# Antibody Fv variants against a Hyphomicrobiales Nudix hydrolase domain-containing protein

Target, a Nudix hydrolase domain-containing protein (residues unprefixed): MRRVPPRGQMSGMWLLRSLLPIAPFVRRLRHGMTLGVRAIAIRDDRVLLVRHTYTPGWHLPGGGVDVGETAEAAARRELMEEANARATGPLLLHGVFFNPRVGGRDHVVCFRVGDFEQGPLPGPTFEIAEVGTFPLGALPPDTTTSTRRRLEELASGRAPDDCW

Starting Fv (heavy chain H:, light chain L:, each numbered sequentially): VH: EVQLVESGGGLVQPGRSLRLSCTASGFSDSVDSIDWVRQAPGKGLEWVAEIKIFLGKLHTEYAESVKGRFTISRDDSKSIVYLQMNSLRTEDTALYYCTRGISRVDSIDIWAYTDVWGKGTTVTVSS VL: DIQMTQSPSSVSASVGDRVTITCRASQSIGSNLNWYQQKPGKAPKLLIYKASTLQSGVPSRFSGSGSGTDFTLTISSLQPEDFASYFCQQKDSLTVTFGGGTKVEME

Modelled complex:
Amino acid sequence: MRRVPPRGQMSGMWLLRSLLPIAPFVRRLRHGMTLGVRAIAIRDDRVLLVRHTYTPGWHLPGGGVDVGETAEAAARRELMEEANARATGPLLLHGVFFNPRVGGRDHVVCFRVGDFEQGPLPGPTFEIAEVGTFPLGALPPDTTTSTRRRLEELASGRAPDDCW
Amino acid sequence: EVQLVESGGGLVQPGRSLRLSCTASGFSDSVDSIDWVRQAPGKGLEWVAEIKIFLGKLHTEYAESVKGRFTISRDDSKSIVYLQMNSLRTEDTALYYCTRGISRVDSIDIWAYTDVWGKGTTVTVSS
Amino acid sequence: DIQMTQSPSSVSASVGDRVTITCRASQSIGSNLNWYQQKPGKAPKLLIYKASTLQSGVPSRFSGSGSGTDFTLTISSLQPEDFASYFCQQKDSLTVTFGGGTKVEME
């Protein structure tokens, strides 16, 4: 990580090189972004949705990617934690989306969950108010716009948008 | 059960117009579609047009051979689908079937098929 | 547009024969391929959807296989009621294309 400049180039290069050990930390403060995941789990034309206690509307299961885990691992974890559904095969990437709602610093990775084992739908928890499955033709009226867009993309076969 | 009954076929001269009707009963949800499929005498099947409601929105599609001349529309109050056929040509001569399309969706797969066919209505375009 | 090439255009066969009909798509369509039977003077009837899934009430002598571009309908032991025309269909949310058909006739 640390570089030593040639002797003929020691002016400003020395100062910049002296800061190299902390440069990744400073870059994170200036350019830091968050990454979230969402999981599309559909069986028999019914989609698995959740309602959080702290935000309105029905949306796809998901949450933040923890330090040290892959986005796919986060999607599997959130699906199990929020909806008692265990992905049993590979997840397929649906898309990567810019989320403008968090100061332009957030992206969402959306996965399609092909094979999964559904346990009993969980009752309310501290973070999750409700979990349910809904026909694609009769989504709850307060299903979020972002959720509707993703389902529209999947059900129509059209290319995913680039915004959440 | 779903039933489809076509009407409005007949003999018409080239350049003229005709409107076909399809009366539908027993439709279940917004993923169902209505398609017009035609079959010229002694020939195979040719898709013509589709109308469906998808996630609360109306969608229509047309085969290139009829685009700009044919218009598919729906009267929800009467459960009727129309095919307005303008600028008819002799090659539009066929038996016109009204059909129901079904889409099935899971996380990975989207597949669709035609599960109900009407008996058809004959359109003859001749001088 | 997707082109569907179906072969043969006709086949002469006897009761008890194995009949194979093929359908080729001009580009990959995954498993989005359906098979229909049309008897003379009648509307088509769905036999198989999603390449290999039999519709309810269809006899097990009918089977479908294939994915991508090449698909096959097989009648393992032809019965008198199977003399008819057969059509493949590609159908997705945007497009619908039929094959040219195969007429199965008594030899």

All structures and changes in binding were predicted by computation, not measured.

1. The first candidate carried H:F54Y in CDR-H2, where the phenylalanine lay against A155 on a target helix. The verdict was a loss in predicted binding, and the starting design remained the parent. The tyrosine could not be placed reliably, so the contacts did not explain the cost of the added hydroxyl.

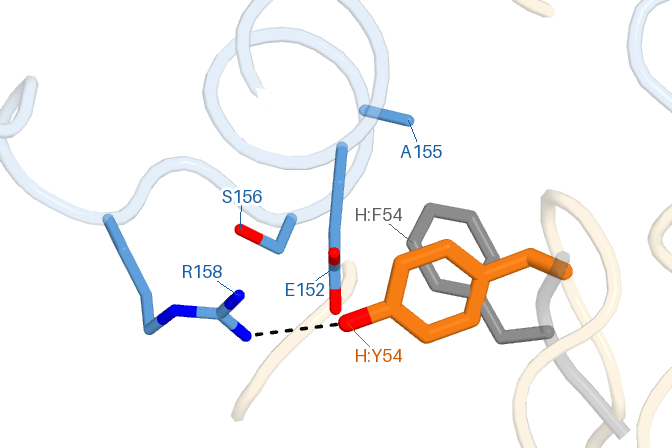
H:F54Y near E152, A155, S156 and R158, with the old side chain gray, the new one orange and target residues blue. Here and below, any dashes link polar atoms that lie close in one sampled model; the text counts only contacts that most of the models share.

2. H:L55E/H:D106F changed a CDR-H2 leucine that rested on L151 and E152, and a CDR-H3 aspartate that only grazed I42 and L154. This variant's modelled engagement with the target faded sharply, and it was dropped. No dependable pose emerged. A glutamate beside E152 may have replaced nonpolar contact with charge repulsion, but the phenylalanine could also have been responsible.

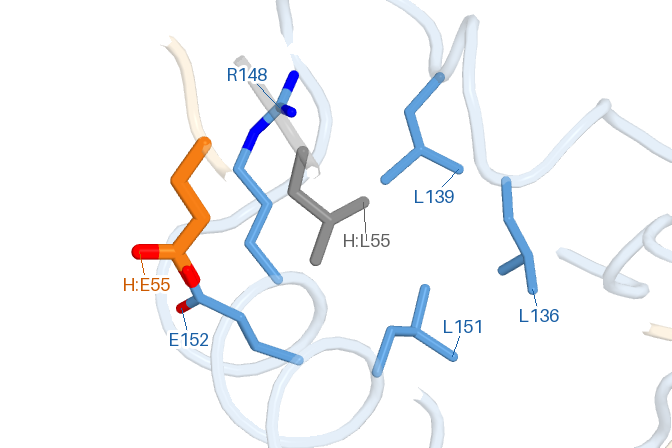
H:L55E laid onto the parent's pose, with L136, L139, R148, L151 and E152.

3. H:L55V shortened the leucine that touched L151 and E152 while keeping it nonpolar. Introducing it left predicted affinity about the same, and the parent was retained. The valine lay against R148 and E152, so one contact along the helix apparently made up for another.

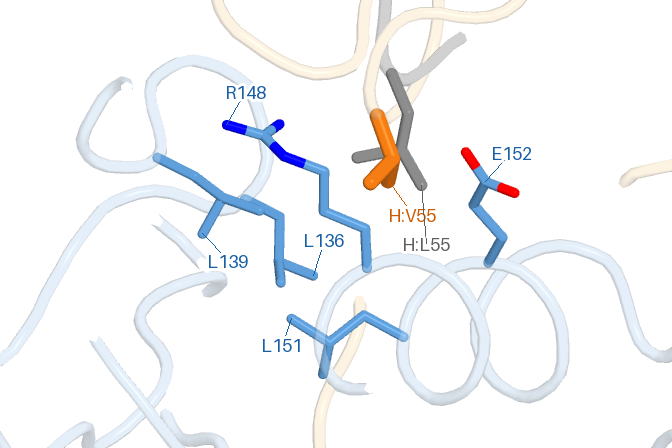
H:L55V among target residues L136, L139, R148, L151 and E152.

4. H:F54K put a flexible, charged side chain in place of the ring on A155. Taken alone, this variant was predicted to bind less tightly than the parent and was set aside. Its pose was uncertain. Since lysine and tyrosine both added polarity, the position may prefer a purely hydrophobic side chain.

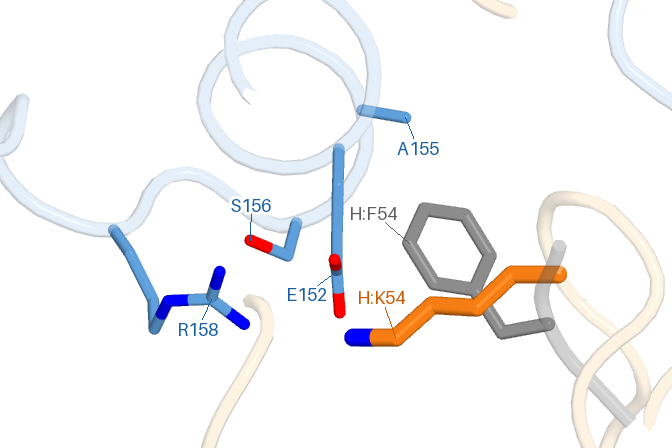
H:F54K beside target residues E152, A155, S156 and R158.

5. H:L55V/H:V105F paired the shortening of the leucine on L151 and E152 with a larger residue in CDR-H3. There, H:V105 had touched I42 and L136 and hydrogen-bonded through its backbone to D45. For this pair, predicted binding was higher, and it became the parent. H:F105 kept the backbone bonding and lay against D45, L136 and A155. H:V55 reached L139, R148, L151 and E152 and formed a main-chain hydrogen bond with L136. Because H:L55V alone had been neutral, the gain probably came from the ring spanning the space between the L136 loop and the helix, either by itself or together with the valine.

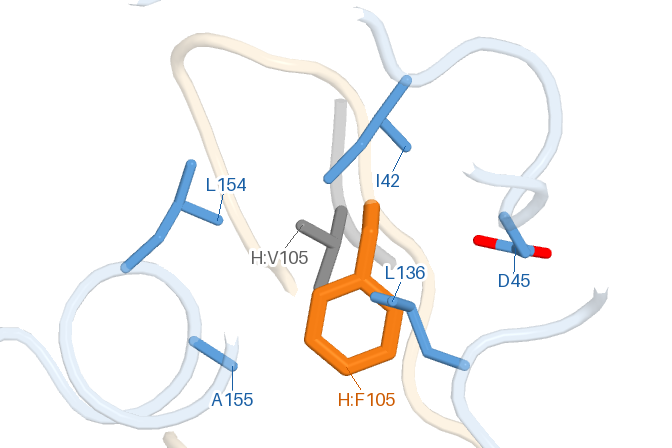
H:V105F with target residues I42, D45, L136, L154 and A155.

6. H:S107W replaced a CDR-H3 serine that sat against V113, hydrogen-bonded to the backbones of I42 and V113, and paired its own main chain with that of I42. Here, computed binding got much worse, and the serine stayed. No reliable placement was found for the tryptophan. A small hydroxyl suits a close approach to strand backbone, whereas an indole probably could neither fit nor reproduce those bonds.

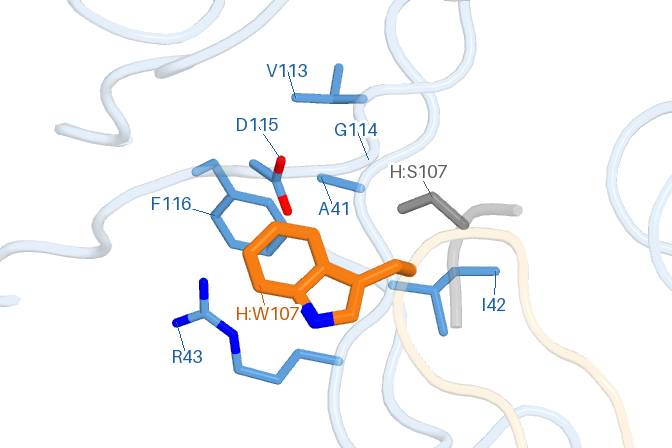
H:S107W laid onto the parent's pose, near A41, I42, R43, V113 and G114.

7. H:D106F/H:I108M altered both neighbors of that serine: the aspartate at the fringe of I42 and L154, and the isoleucine resting on L92 and G114. The verdict was a large predicted loss, and neither substitution was kept. The modelled complex was too uncertain to interpret. H:D106F had also appeared in candidate 2, which cast suspicion on a bulky ring there, but it was never tested alone.

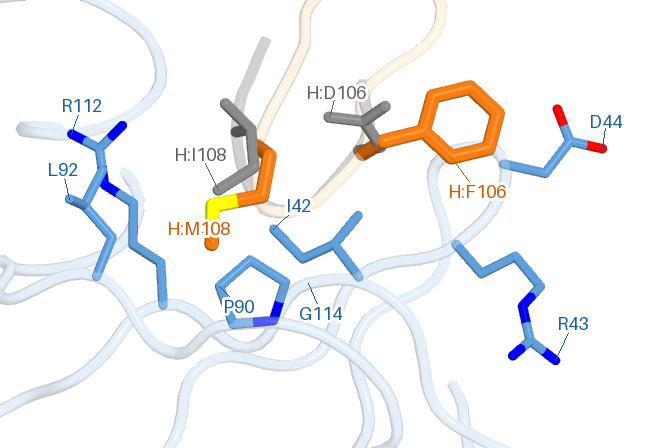
H:D106F/H:I108M near target residues I42, R43, D44, L92, R112 and G114.

8. H:V55Y/H:R104H changed the valine that bonded to the L136 backbone and nestled among L139, R148, L151 and E152, along with the CDR-H3 arginine that lay against D45 in a salt bridge. This variant's predicted engagement fell steeply, leaving the parent in place. Neither new residue had a trustworthy pose. Tyrosine may have crowded the valine's site, and the shorter, mostly neutral histidine would be a poor partner for D45, but their effects could not be separated.

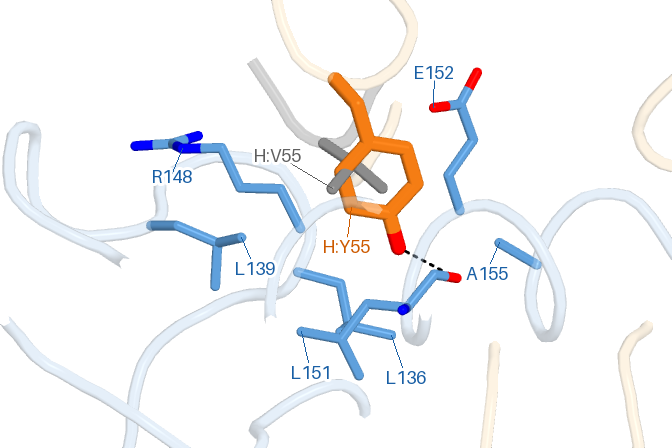
H:V55Y among target residues L136, L139, R148, L151, E152 and A155.

9. H:F105R exchanged the ring touching D45, L136 and A155 for a cation, at a position whose backbone bonded to D45. Introducing it greatly lowered predicted affinity, so the phenylalanine was retained. The arginine's contacts could not be established. Although D45 offered an opposite charge, the better results with valine and phenylalanine suggested that this side chain belonged on the nonpolar surface around L136.

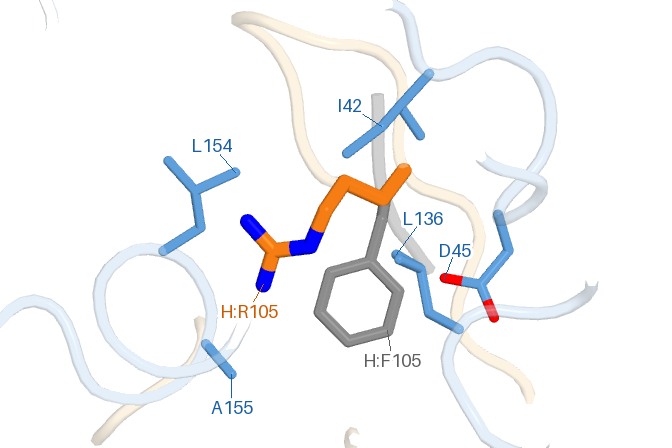
H:F105R with target residues I42, D45, L136, L154 and A155.

10. H:V31W enlarged a CDR-H1 valine that leaned on L136. Taken alone, this variant was expected to bind far less tightly than the parent and was not carried forward. It yielded no credible pose. With H:V55 and H:F105 also gathered around L136, there may have been too little room for tryptophan.

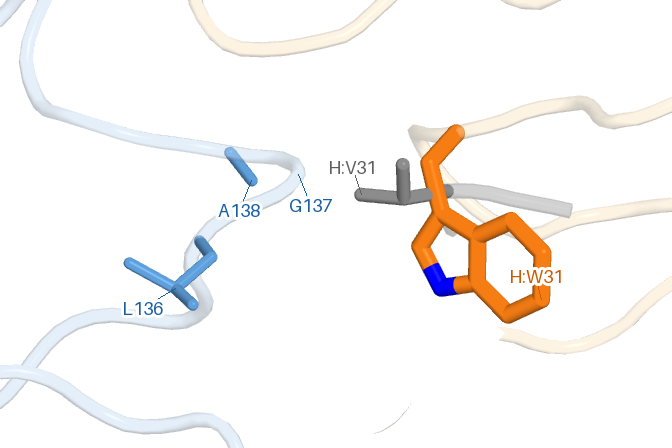
H:V31W beside target residues L136, G137 and A138.

11. L:S93W replaced a CDR-L3 serine that hydrogen-bonded to the backbones of A155 and S156. For this substitution, predicted binding was much higher, and the candidate became the parent. The tryptophan gave up those bonds and lay against the same residues. Elsewhere, H:F54 gained contact with L151 and E152, and H:D29 with P135. A broad ring covering this end of the helix probably offered more than the serine's polar bonds, and may also have helped seat the heavy chain.

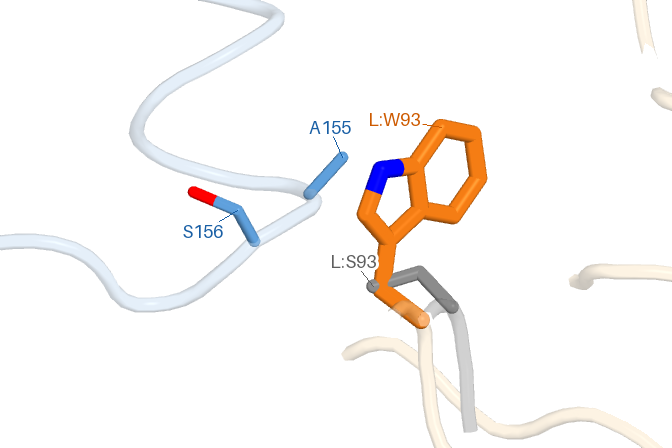
L:S93W beside target residues A155 and S156.

12. H:F54Y/H:S107A added a hydroxyl to the ring now touching L136, L151, E152 and A155, and removed one from the serine bonded to the backbones of I40, I42 and V113. When it came to this pair, modelled binding got much worse, and the parent stood. H:Y54 kept the ring's contacts and added a hydrogen bond to the L151 backbone, while H:A107 touched I40 and R112 but made none of the serine's bonds. H:V55 regained its main-chain bond with L136 but left R148, H:H59 lost a hydrogen bond to E152, and H:R104 lost its packing against D45. Losing the serine's bonds was a plausible cause, though H:F54Y had been unfavorable by itself in candidate 1 and may have shared the blame.

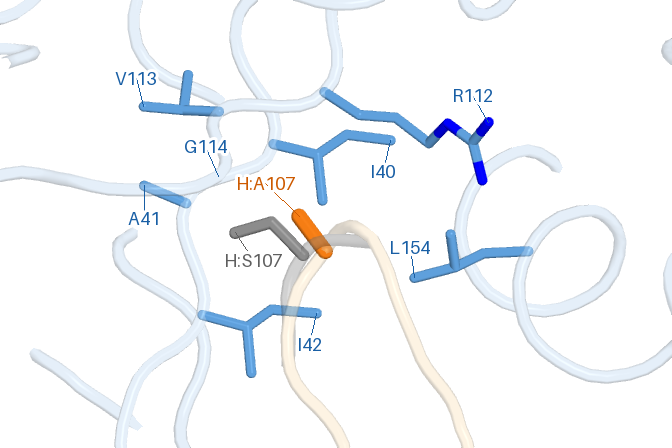
H:S107A near target residues I40, A41, I42, R112, V113 and G114.

13. H:D106T placed a small, neutral residue where the aspartate brushed I42 and L154. The verdict was a gain in predicted binding, and this candidate became the parent. The threonine itself only skimmed I42, while H:V55 recovered its main-chain bond with L136. The local contacts did little to explain the gain. Removing a charge from beside nonpolar residues, and near the acidic D44 and D45, may have helped.

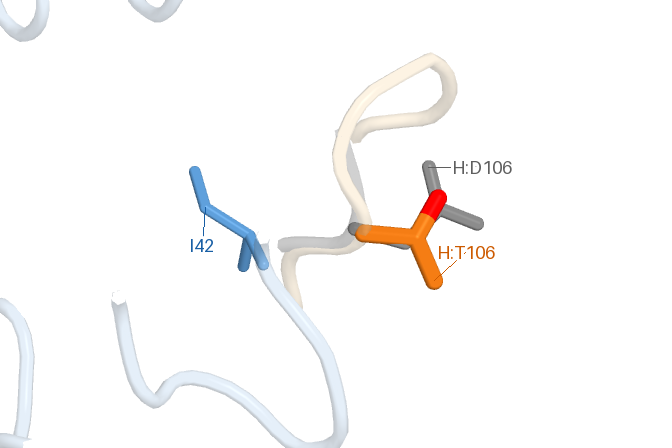
H:D106T beside target residue I42.

14. H:K57R changed the CDR-H2 lysine that formed a salt bridge with E152. This variant's predicted engagement remained about steady, and the lysine was kept. Arginine preserved the bridge and added some packing against E152, which suggested that the positive charge mattered more than the group carrying it.

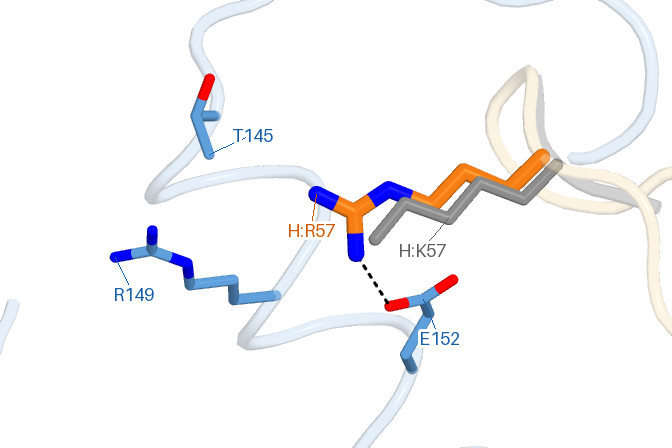
H:K57R with target residues T145, R149 and E152.

15. H:I53N put a polar amide in place of a CDR-H2 isoleucine that made only glancing contact with G137. Introducing it kept computed affinity roughly level, and the parent was unchanged. The asparagine was just as marginal to G137, so this side chain probably contributed little to the interface.

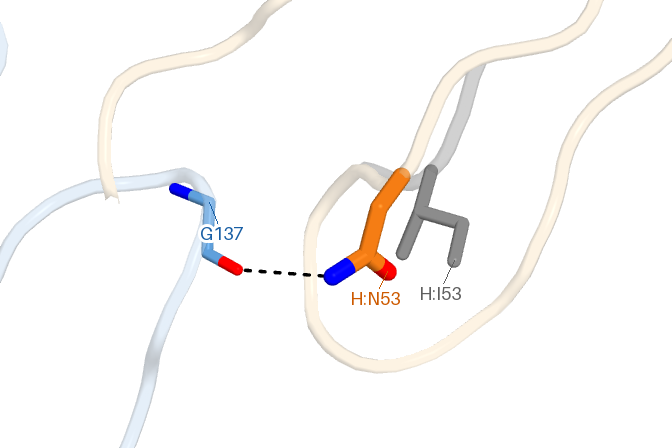
H:I53N beside target residue G137.

16. H:S30R lengthened a CDR-H1 serine that scarcely reached D45. Taken alone, this variant was predicted to bind about as tightly as the parent and was not adopted. The arginine formed a salt bridge with D45, and H:D29 gained a main-chain bond with G137, but H:F54 and H:V55 lost their respective packing and backbone bond with L136. These changes may have cancelled out, and D45 already had a charged partner in H:R104.

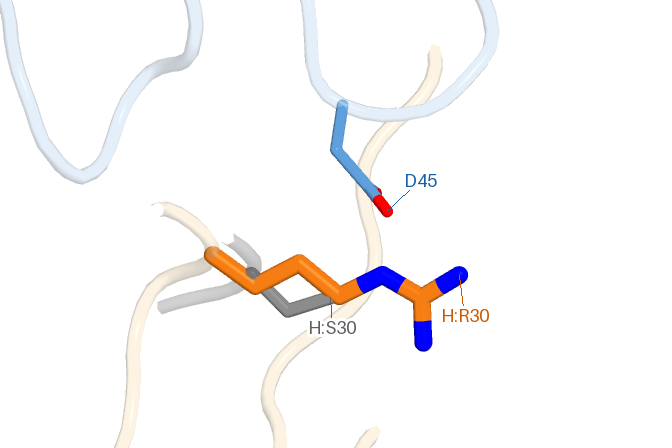
H:S30R beside target residue D45.

The best design was candidate 13, which carried H:L55V/H:V105F/H:D106T/L:S93W. Its interface was modelled with confidence, and it was predicted to bind far better than the starting Fv.

Final sequence: VH: EVQLVESGGGLVQPGRSLRLSCTASGFSDSVDSIDWVRQAPGKGLEWVAEIKIFVGKLHTEYAESVKGRFTISRDDSKSIVYLQMNSLRTEDTALYYCTRGISRFTSIDIWAYTDVWGKGTTVTVSS VL: DIQMTQSPSSVSASVGDRVTITCRASQSIGSNLNWYQQKPGKAPKLLIYKASTLQSGVPSRFSGSGSGTDFTLTISSLQPEDFASYFCQQKDWLTVTFGGGTKVEME

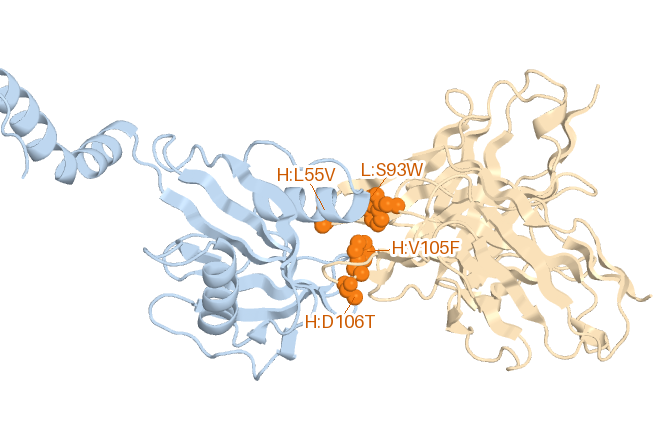
The whole final complex, with the target pale blue, the binder pale orange and side chains that differ from the start shown as orange spheres.

Against this target, the predictions favored a CDR-H3 held by hydrogen bonds to the target's backbone and flanked by nonpolar contacts. That meant a small hydroxyl at H:S107 for I40, I42 and V113, an aliphatic side chain at H:I108 for L92 and G114, and a hydrophobic ring at H:F105 for L136, L154 and A155, with its backbone bonded to D45. Neutral threonine was preferred to aspartate at H:106.

Along the helix and the L136 loop, the predictions favored hydrophobic residues sized to their sites: compact at H:V31 and H:V55, aromatic at H:F54 and L:W93, with H:I110 covering L154 and A155. Positive charges at H:R104 and H:K57 met D45 and E152 respectively, and H:H59 also bonded to E152. A further salt bridge to D45 brought no net benefit.

The predictions argued against tryptophan at H:31 or H:107, added polarity at H:54 and arginine at H:105. They also disfavored H:L55E, H:V55Y, H:R104H, H:D106F, H:S107A and H:I108M, though each of these was seen only alongside another substitution.